Client: How does the starting design sit on its target?

Consultant: It is a 124-residue nanobody against bacterial 50S ribosomal protein L17.

The target sequence: MSQRPKAPTFGRIKKRRESMVRNLVLSVILYEKVTTTITKAKAALPMLERLTHRAKTGDLAAKHYLMQRLFNNELLVKKLIKEIAPRYAKKTGGYLRVIKLKPRVGDNAALARIEYV

The starting design: QVQLVESGGGLVQPGGSLRLSCAASGFTVSDYHLAWFRQAPGKEREGVSWLIGANGYTTYVDSVKDRFTISRHNANNTVYLQMNMLKPEDTAIYYCAAVGLSSLNFGRDGFDYWGQGTQVTVSS

Co-folded model of the target and the binder:
């Protein structure tokens, strides 16, 4: 009997990408301005916009949603709800921006800054 | 070798104030996330206040907000917890804690370095 193929590597690549995006999202909530590669910044932007928008209601349902998405990081969920989101009470989107930066010296990586407006 | 040494605990009446100090050695306090935890008799150790490393962001558990202030003084490599309007419910052993800036976990299990604790007792 021939051996079945190994589990598809696509799941491992997606899981690693999600972990890197997760950590970037948490860092942006914590520091509000983060330099990273443009690829990572563009990947994190939609999630940060959605989480920030959801945080504006500040109710228990929003807290539950954010706790699940931010991996039970209660400190950062609290910061998002009580400190960040209230700044944007009159906006319906556009809470963050991505600014392309000069490439990093040495490896010439394409850099960007993702930050709250 | 990393060490954290708390001091400043003691007995105080309700409504009183205390200032806890945490002298750090073996690392620079500005390069770490810093926190105070406390453990009341028969309870689990719980976070009280946090000071996030490079950006200086501070936050507090709701029960102490507006009464406690965490700060750091880089020149003497010390972390402080100013405790005002103390209540009997604040009676606990208070612990200073630190973790490197790469950490994003701020619960008890997310901190690598701990002091031995200082007792705070609030009673009439």
């Amino acid at each position: 009997m021939s051996q079945r193929p190994k589990a598809p590597t696509f799941g491992r690549i997606k899981k690693r990408r999600e972990s890197m995006v997760r950590n970037l999202v948490l860092s942006v909530i914590l520091y509000e301005k983060v330099t990273t590669t443009i690829t990572k910044a563009k990947a994190a932007l939609p999630m940060l916009e959605r989480l920030t928008h959801r945080a504006k209601t500040g109710d228990l349902a929003a807290k539950h949603y954010l706790m699940q998405r931010l991996f039970n990081n209660e400190l950062l969920v609290k910061k998002l709800i009580k400190e960040i989101a209230p700044r944007y009470a009159k906006k319906t989107g556009g809470y963050l921006r991505v600014i392309k930066l000069k490439p990093r010296v040495g490896d010439n990586a394409a850099l960007a800054r993702i930050e709250y407006v | 070798q990393v060490q954290l040494v708390e001091s400043g605990g003691g007995l105080v009446q309700p409504g009183g104030s205390l200032r806890l100090s945490c002298a750090a050695s073996g690392f620079t306090v500005s390069d770490y996330h810093l926190a105070w935890f406390r453990q009341a008799p028969g309870k689990e150790r719980e976070g009280v206040s946090w000071l996030i490393g490079a950006n200086g962001y501070t936050t507090y558990v709701d029960s102490v907000k507006d009464r406690f202030t965490i700060s750091r003084h880089n020149a003497n490599n010390t972390v402080y917890l100013q405790m005002n309007m103390l209540k009997p419910e604040d009676t606990a052993i208070y612990y200073c804690a630190a973790v490197g800036l790469s950490s994003l976990n701020f619960g008890r299990d997310g901190f690598d370095y701990w002091g031995q604790g200082t007792q705070v007792t609030v009673s009439s």

All structures and binding effects here are model predictions, not experimental findings. Numbering runs sequentially along each chain, without an antibody scheme.

The site is mostly helical. In the binder's CDR2, Trp50 and Thr59 rest on target Leu75, Ile52 and Asn55 meet Leu30 and Tyr31, and Tyr57 reaches Lys79 and Glu83. In CDR3, Leu104 lies against target Asn23 and Leu26, and Phe106 against Leu30 and Leu75. From the framework, Tyr60's backbone hydrogen-bonds to target Lys78, while Asp62 forms salt bridges with Lys78 and Lys82.

Client: The first round is p.Val99Pro/p.Gly100Ser, at CDR3 positions with no lasting target contact. Does it bind more tightly?

Consultant: No; predicted binding is far weaker, and no reliable pose emerges. Both mutations restrict the backbone, so they may distort the loop.

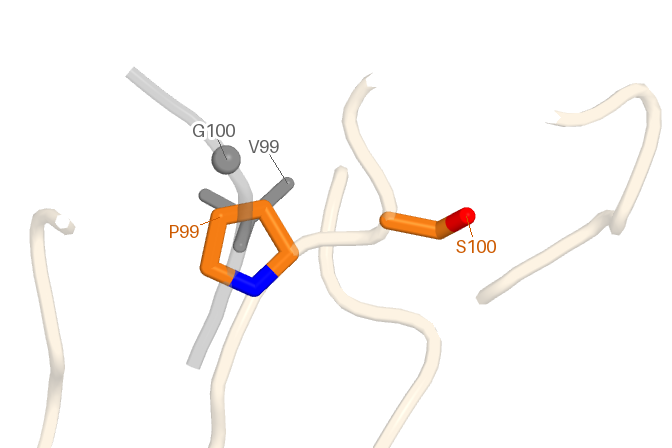
The site of p.Val99Pro/p.Gly100Ser, with no target residue near enough to draw; close-ups show old side chains gray, new ones orange and target residues blue. The close-ups each come from a single predicted structure, whose polar contacts are dashed; the text follows the consensus of the predictions, so the two can differ.

Client: In CDR2, Tyr57 lies against target Lys79 and Glu83 and hydrogen-bonds to the latter; Thr58 has no steady contact. Should p.Tyr57Phe/p.Thr58Ser go into affinity maturation?

Consultant: No; it seems to undermine predicted binding. Phe57 touches target Lys78 and Lys79 but has no hydroxyl for Glu83, a plausible cause. Binder His33 gains contact with Leu30, while Asn55 loses its hydrogen bond to Leu30's backbone and Asp62 its bridge to Lys78.

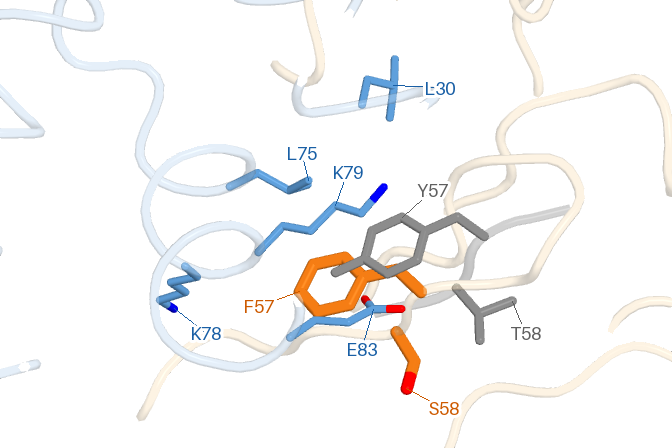
p.Tyr57Phe/p.Thr58Ser near target Lys78, Lys79 and Glu83.

Client: Is p.Asn55Asp/p.Tyr57Ile a gain or a loss? Besides Tyr57, it replaces the residue that bonds to target Leu30's backbone and touches Tyr31.

Consultant: Seemingly a large loss, with no dependable pose predicted. Aspartate cannot donate a hydrogen bond as asparagine does, and isoleucine lacks the ring and hydroxyl. Either could matter.

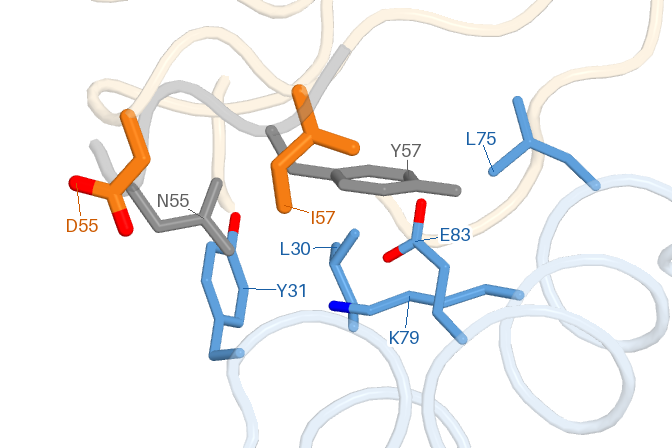
p.Asn55Asp/p.Tyr57Ile beside target Leu30, Tyr31, Lys79 and Glu83.

Client: What verdict would you give p.Tyr57Gln alone, at that contact with target Lys79 and Glu83?

Consultant: Unfavourable; computed binding drops sharply and the pose becomes uncertain. Glutamine can donate hydrogen bonds, so polarity alone apparently cannot replace a long, flat ring.

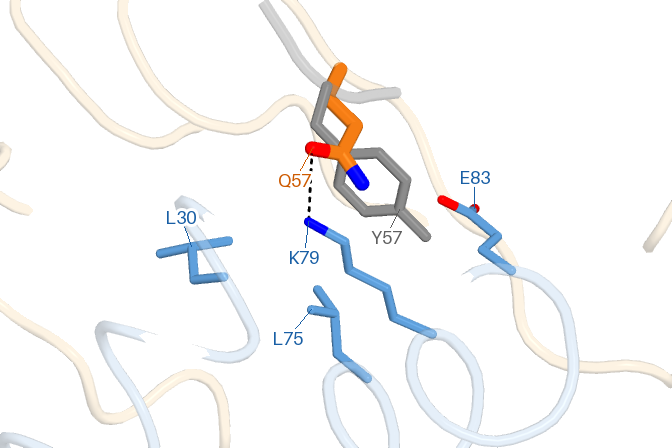
p.Tyr57Gln with target Lys79 and Glu83.

Client: Gly107 in CDR3 has no steady hold on the target. Does p.Gly107Lys tighten binding?

Consultant: Yes, it is predicted to bind more tightly. Lys107 hydrogen-bonds to the backbone of Asn72, in a target loop, probably adding an anchor beyond glycine's reach. This becomes the best design so far.

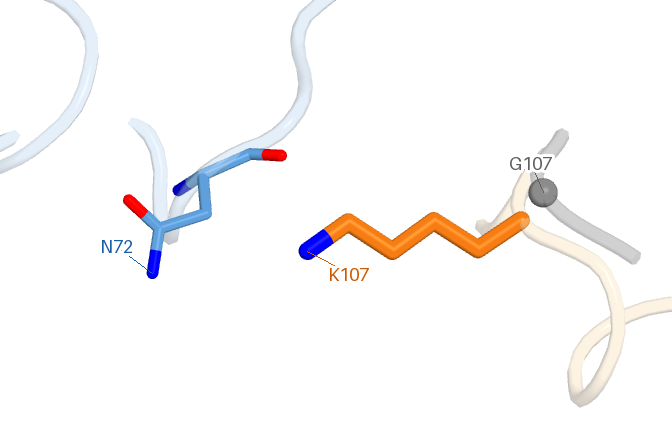
p.Gly107Lys next to target Asn72.

Client: With Lys107 in place, should p.Tyr57Ile be taken forward? Tyr57 is again the partner of target Lys79 and Glu83.

Consultant: No; it seems to undermine modelled binding severely, leaving no trustworthy pose. Isoleucine is damaging even with Asn55 intact, suggesting that a short, branched hydrophobe cannot do tyrosine's job.

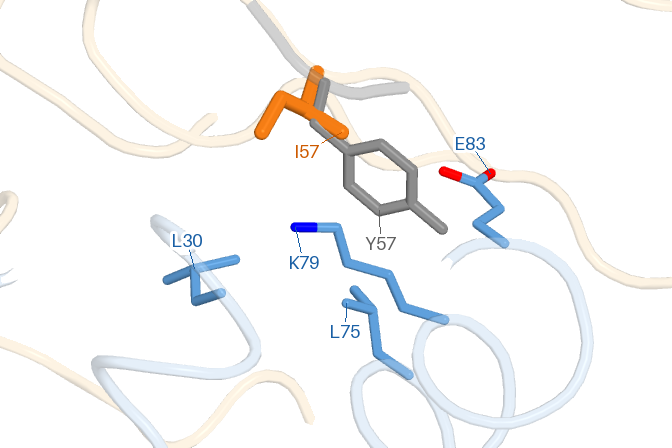
p.Tyr57Ile near target Lys79 and Glu83.

Client: In CDR3, Ser103 makes no lasting contact, while Leu104 touches target Asn23 and Leu26 and bonds through its backbone to Asn73. Is p.Ser103Glu/p.Leu104Tyr a gain or a loss?

Consultant: Seemingly a gain in predicted binding, and both mutations are kept. Tyr104 retains those contacts and adds target Ser27, while Glu103 finds no steady partner. The larger ring may cover the helix better, though its effect is not isolated.

The pose also shifts. Binder Ala54 trades packing on Tyr31 for a backbone hydrogen bond to it, Tyr57 reaches Leu30 as Phe106 leaves it, and Thr59 bonds to Lys78 as Asp62 lets go.

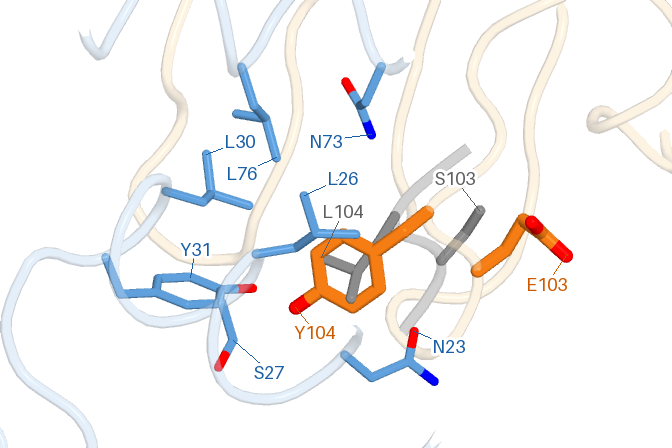
p.Ser103Glu/p.Leu104Tyr with target Asn23, Leu26, Ser27 and Asn73.

Client: What is your verdict on p.Leu101Gln/p.Tyr104Phe? Leu101 only grazes target Tyr31, and Tyr104 covers Asn23, Leu26 and Ser27.

Consultant: Unfavourable; computed binding falls below the best design so far. Gln101 still just brushes Tyr31. Phe104 keeps the backbone bond but exchanges Asn23 for Leu30, and target Lys78 swaps binder Thr59 for Asp62. Tyrosine's hydroxyl may suit this partly polar patch, although Gln101 could share the blame.

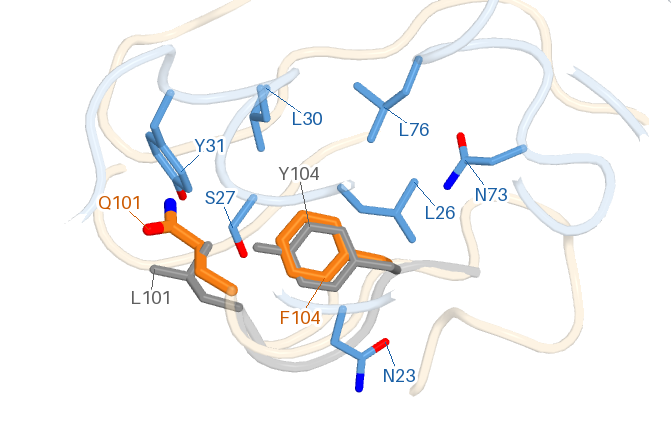
p.Leu101Gln/p.Tyr104Phe near target Asn23, Leu26, Ser27, Leu30 and Tyr31.

Client: In CDR2, Ile52 rests on target Leu30, and Ala54's backbone bonds to Tyr31. Does p.Ile52Leu/p.Ala54Arg bind more tightly?

Consultant: Yes, the prediction is tighter binding, making this the best design so far. The pose shifts, yet Leu52 and Arg54 keep the same partners, so the contacts do not explain the gain.

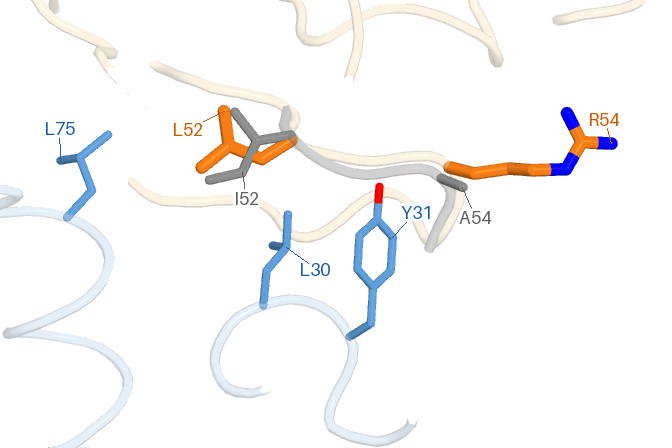
p.Ile52Leu/p.Ala54Arg beside target Leu30 and Tyr31.

Client: Phe106 now nestles against target Asn73, Leu75 and Leu76, while Asp112 has no steady contact. Should p.Phe106Tyr/p.Asp112Leu go into maturation?

Consultant: No; expected binding suffers badly, and no convincing pose remains. A hydroxyl may be unwelcome against the two leucines, or Leu112 may disturb CDR3.

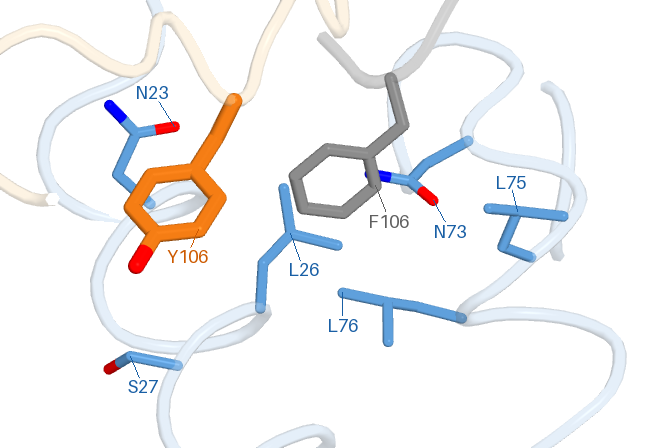
The p.Phe106Tyr mutation with target Asn73, Leu75 and Leu76.

Client: Tyr104 now touches target Leu76 as well as Asn23, Leu26 and Ser27; Gly110 holds nothing steadily. Is p.Tyr104Lys/p.Gly110Ala a gain or a loss?

Consultant: Seemingly a heavy loss in the predictions. Lys104 keeps Leu26, Ser27 and the backbone bond to Asn73, but loses Asn23 and Leu76. The pose moves, and binder Arg54 loses its bond to Tyr31. A slim, charged chain probably covers this patch poorly, though Ala110, still without a partner, might also strain the loop.

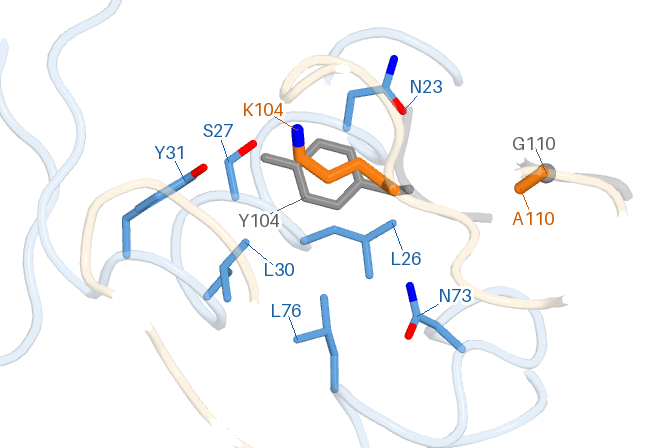
p.Tyr104Lys/p.Gly110Ala near target Asn23, Leu26, Ser27 and Leu76.

Client: What verdict does p.Asp112Lys get, at that CDR3 position without a steady target contact?

Consultant: Neutral; predicted binding is about flat, and the mutation is not kept. Lys112 has no lasting partner either. Tolerance of a charge reversal hints that Tyr106 was the greater problem in the round with Leu112, though leucine is never tried alone.

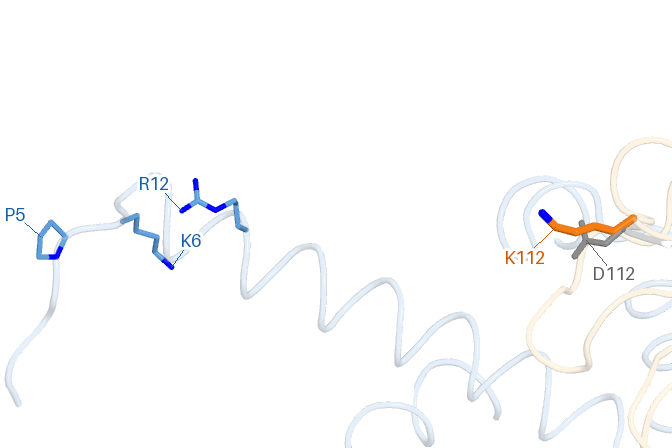
p.Asp112Lys with target Pro5, Lys6 and Arg12.

Client: Does p.Phe106Asp, replacing the ring against target Asn73, Leu75 and Leu76, give tighter binding?

Consultant: No; modelled binding is much weaker. The binder adopts a different pose, where Asp106 hydrogen-bonds to target Thr35 and Thr36 and forms a salt bridge with Lys40. A charge presumably cannot settle against the leucines, and the new polar contacts do not compensate.

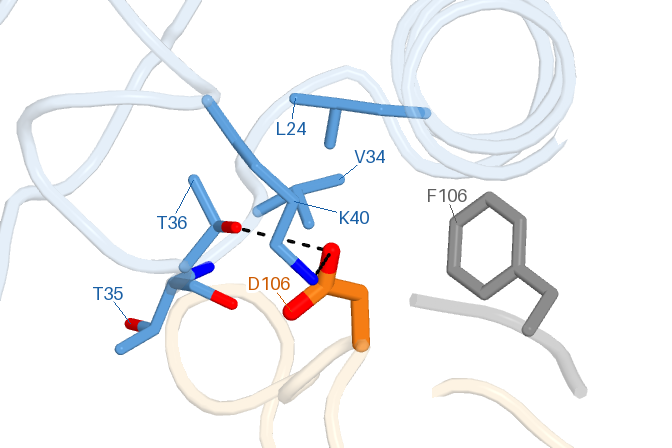
p.Phe106Asp with target Thr35, Thr36 and Lys40.

Client: Leu52 and Tyr57 both touch target Leu30, and Tyr57 also holds Lys79 and Glu83. Should p.Leu52Arg/p.Tyr57Phe be carried forward?

Consultant: No; it seems to undermine predicted binding greatly, with no reliable pose. It puts a charge at a hydrophobic contact and removes the hydroxyl that bonds to Glu83, and both may contribute.

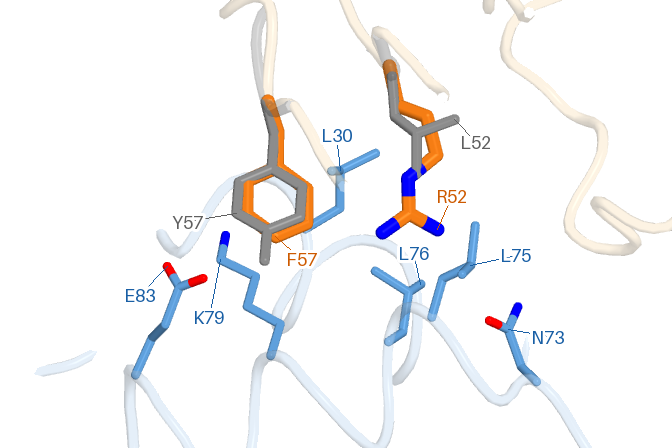
p.Leu52Arg/p.Tyr57Phe near target Leu30, Lys79 and Glu83.

Client: Is p.Tyr57Asp/p.Lys107Ala a gain or a loss? Tyr57 has those same partners, and Lys107 now only brushes target Asn72.

Consultant: Seemingly a large loss; the predictions settle on no clear pose. Asp57 lacks the ring and would bring negative charge near Glu83. That fits the other substitutions there, though losing Lys107 may add to it.

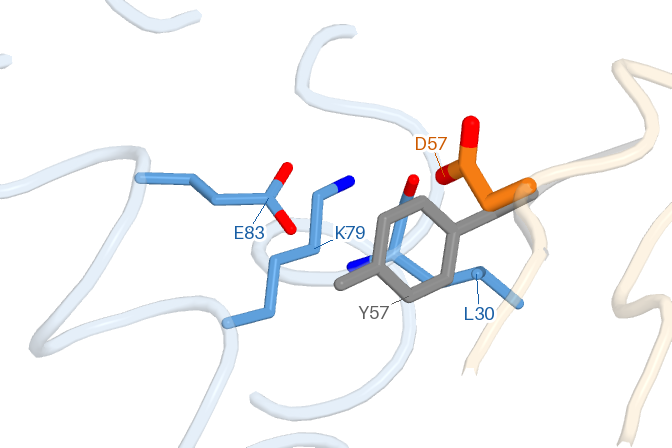
The p.Tyr57Asp mutation with target Leu30, Lys79 and Glu83.

Client: Which design is best overall?

Consultant: The one carrying p.Ile52Leu/p.Ala54Arg/p.Ser103Glu/p.Leu104Tyr/p.Gly107Lys. It is predicted to bind far better than the start, with a confidently modelled interface.

Its sequence: QVQLVESGGGLVQPGGSLRLSCAASGFTVSDYHLAWFRQAPGKEREGVSWLLGRNGYTTYVDSVKDRFTISRHNANNTVYLQMNMLKPEDTAIYYCAAVGLSEYNFKRDGFDYWGQGTQVTVSS

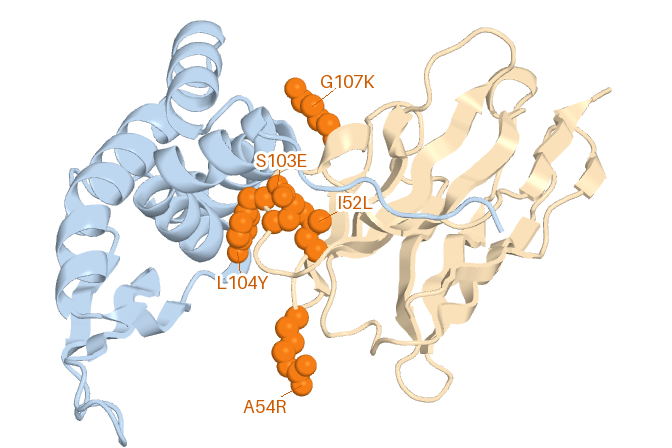
The final complex, with the target pale blue, the binder pale orange and side chains that differ from the start as orange spheres.

Client: What does this target want from a binder?

Consultant: The predictions favor three aromatic anchors. Tyr57 spans target Leu30, Lys79 and Glu83, apparently needing both ring and hydroxyl. Tyr104 covers Asn23, Leu26, Ser27 and Leu76, with its backbone bonded to Asn73. Phe106 offers a nonpolar ring to Leu75 and Leu76.

Around them, the favored design has Leu52 on target Leu30, Trp50 and Thr59 on Leu75, and hydrogen bonds from Arg54's backbone to Tyr31, Asn55 to Leu30's backbone, and Thr59 and Tyr60's backbone to Lys78. Lysine is favored over glycine at binder position 107, near Asn72, while 112 tolerates either charge.

The predictions argue against replacing Tyr57 or putting aspartate at 106. On weaker evidence from paired mutations, they also disfavor arginine at 52, lysine or phenylalanine at 104, tyrosine at 106, and stiffening CDR3 at 99 and 100.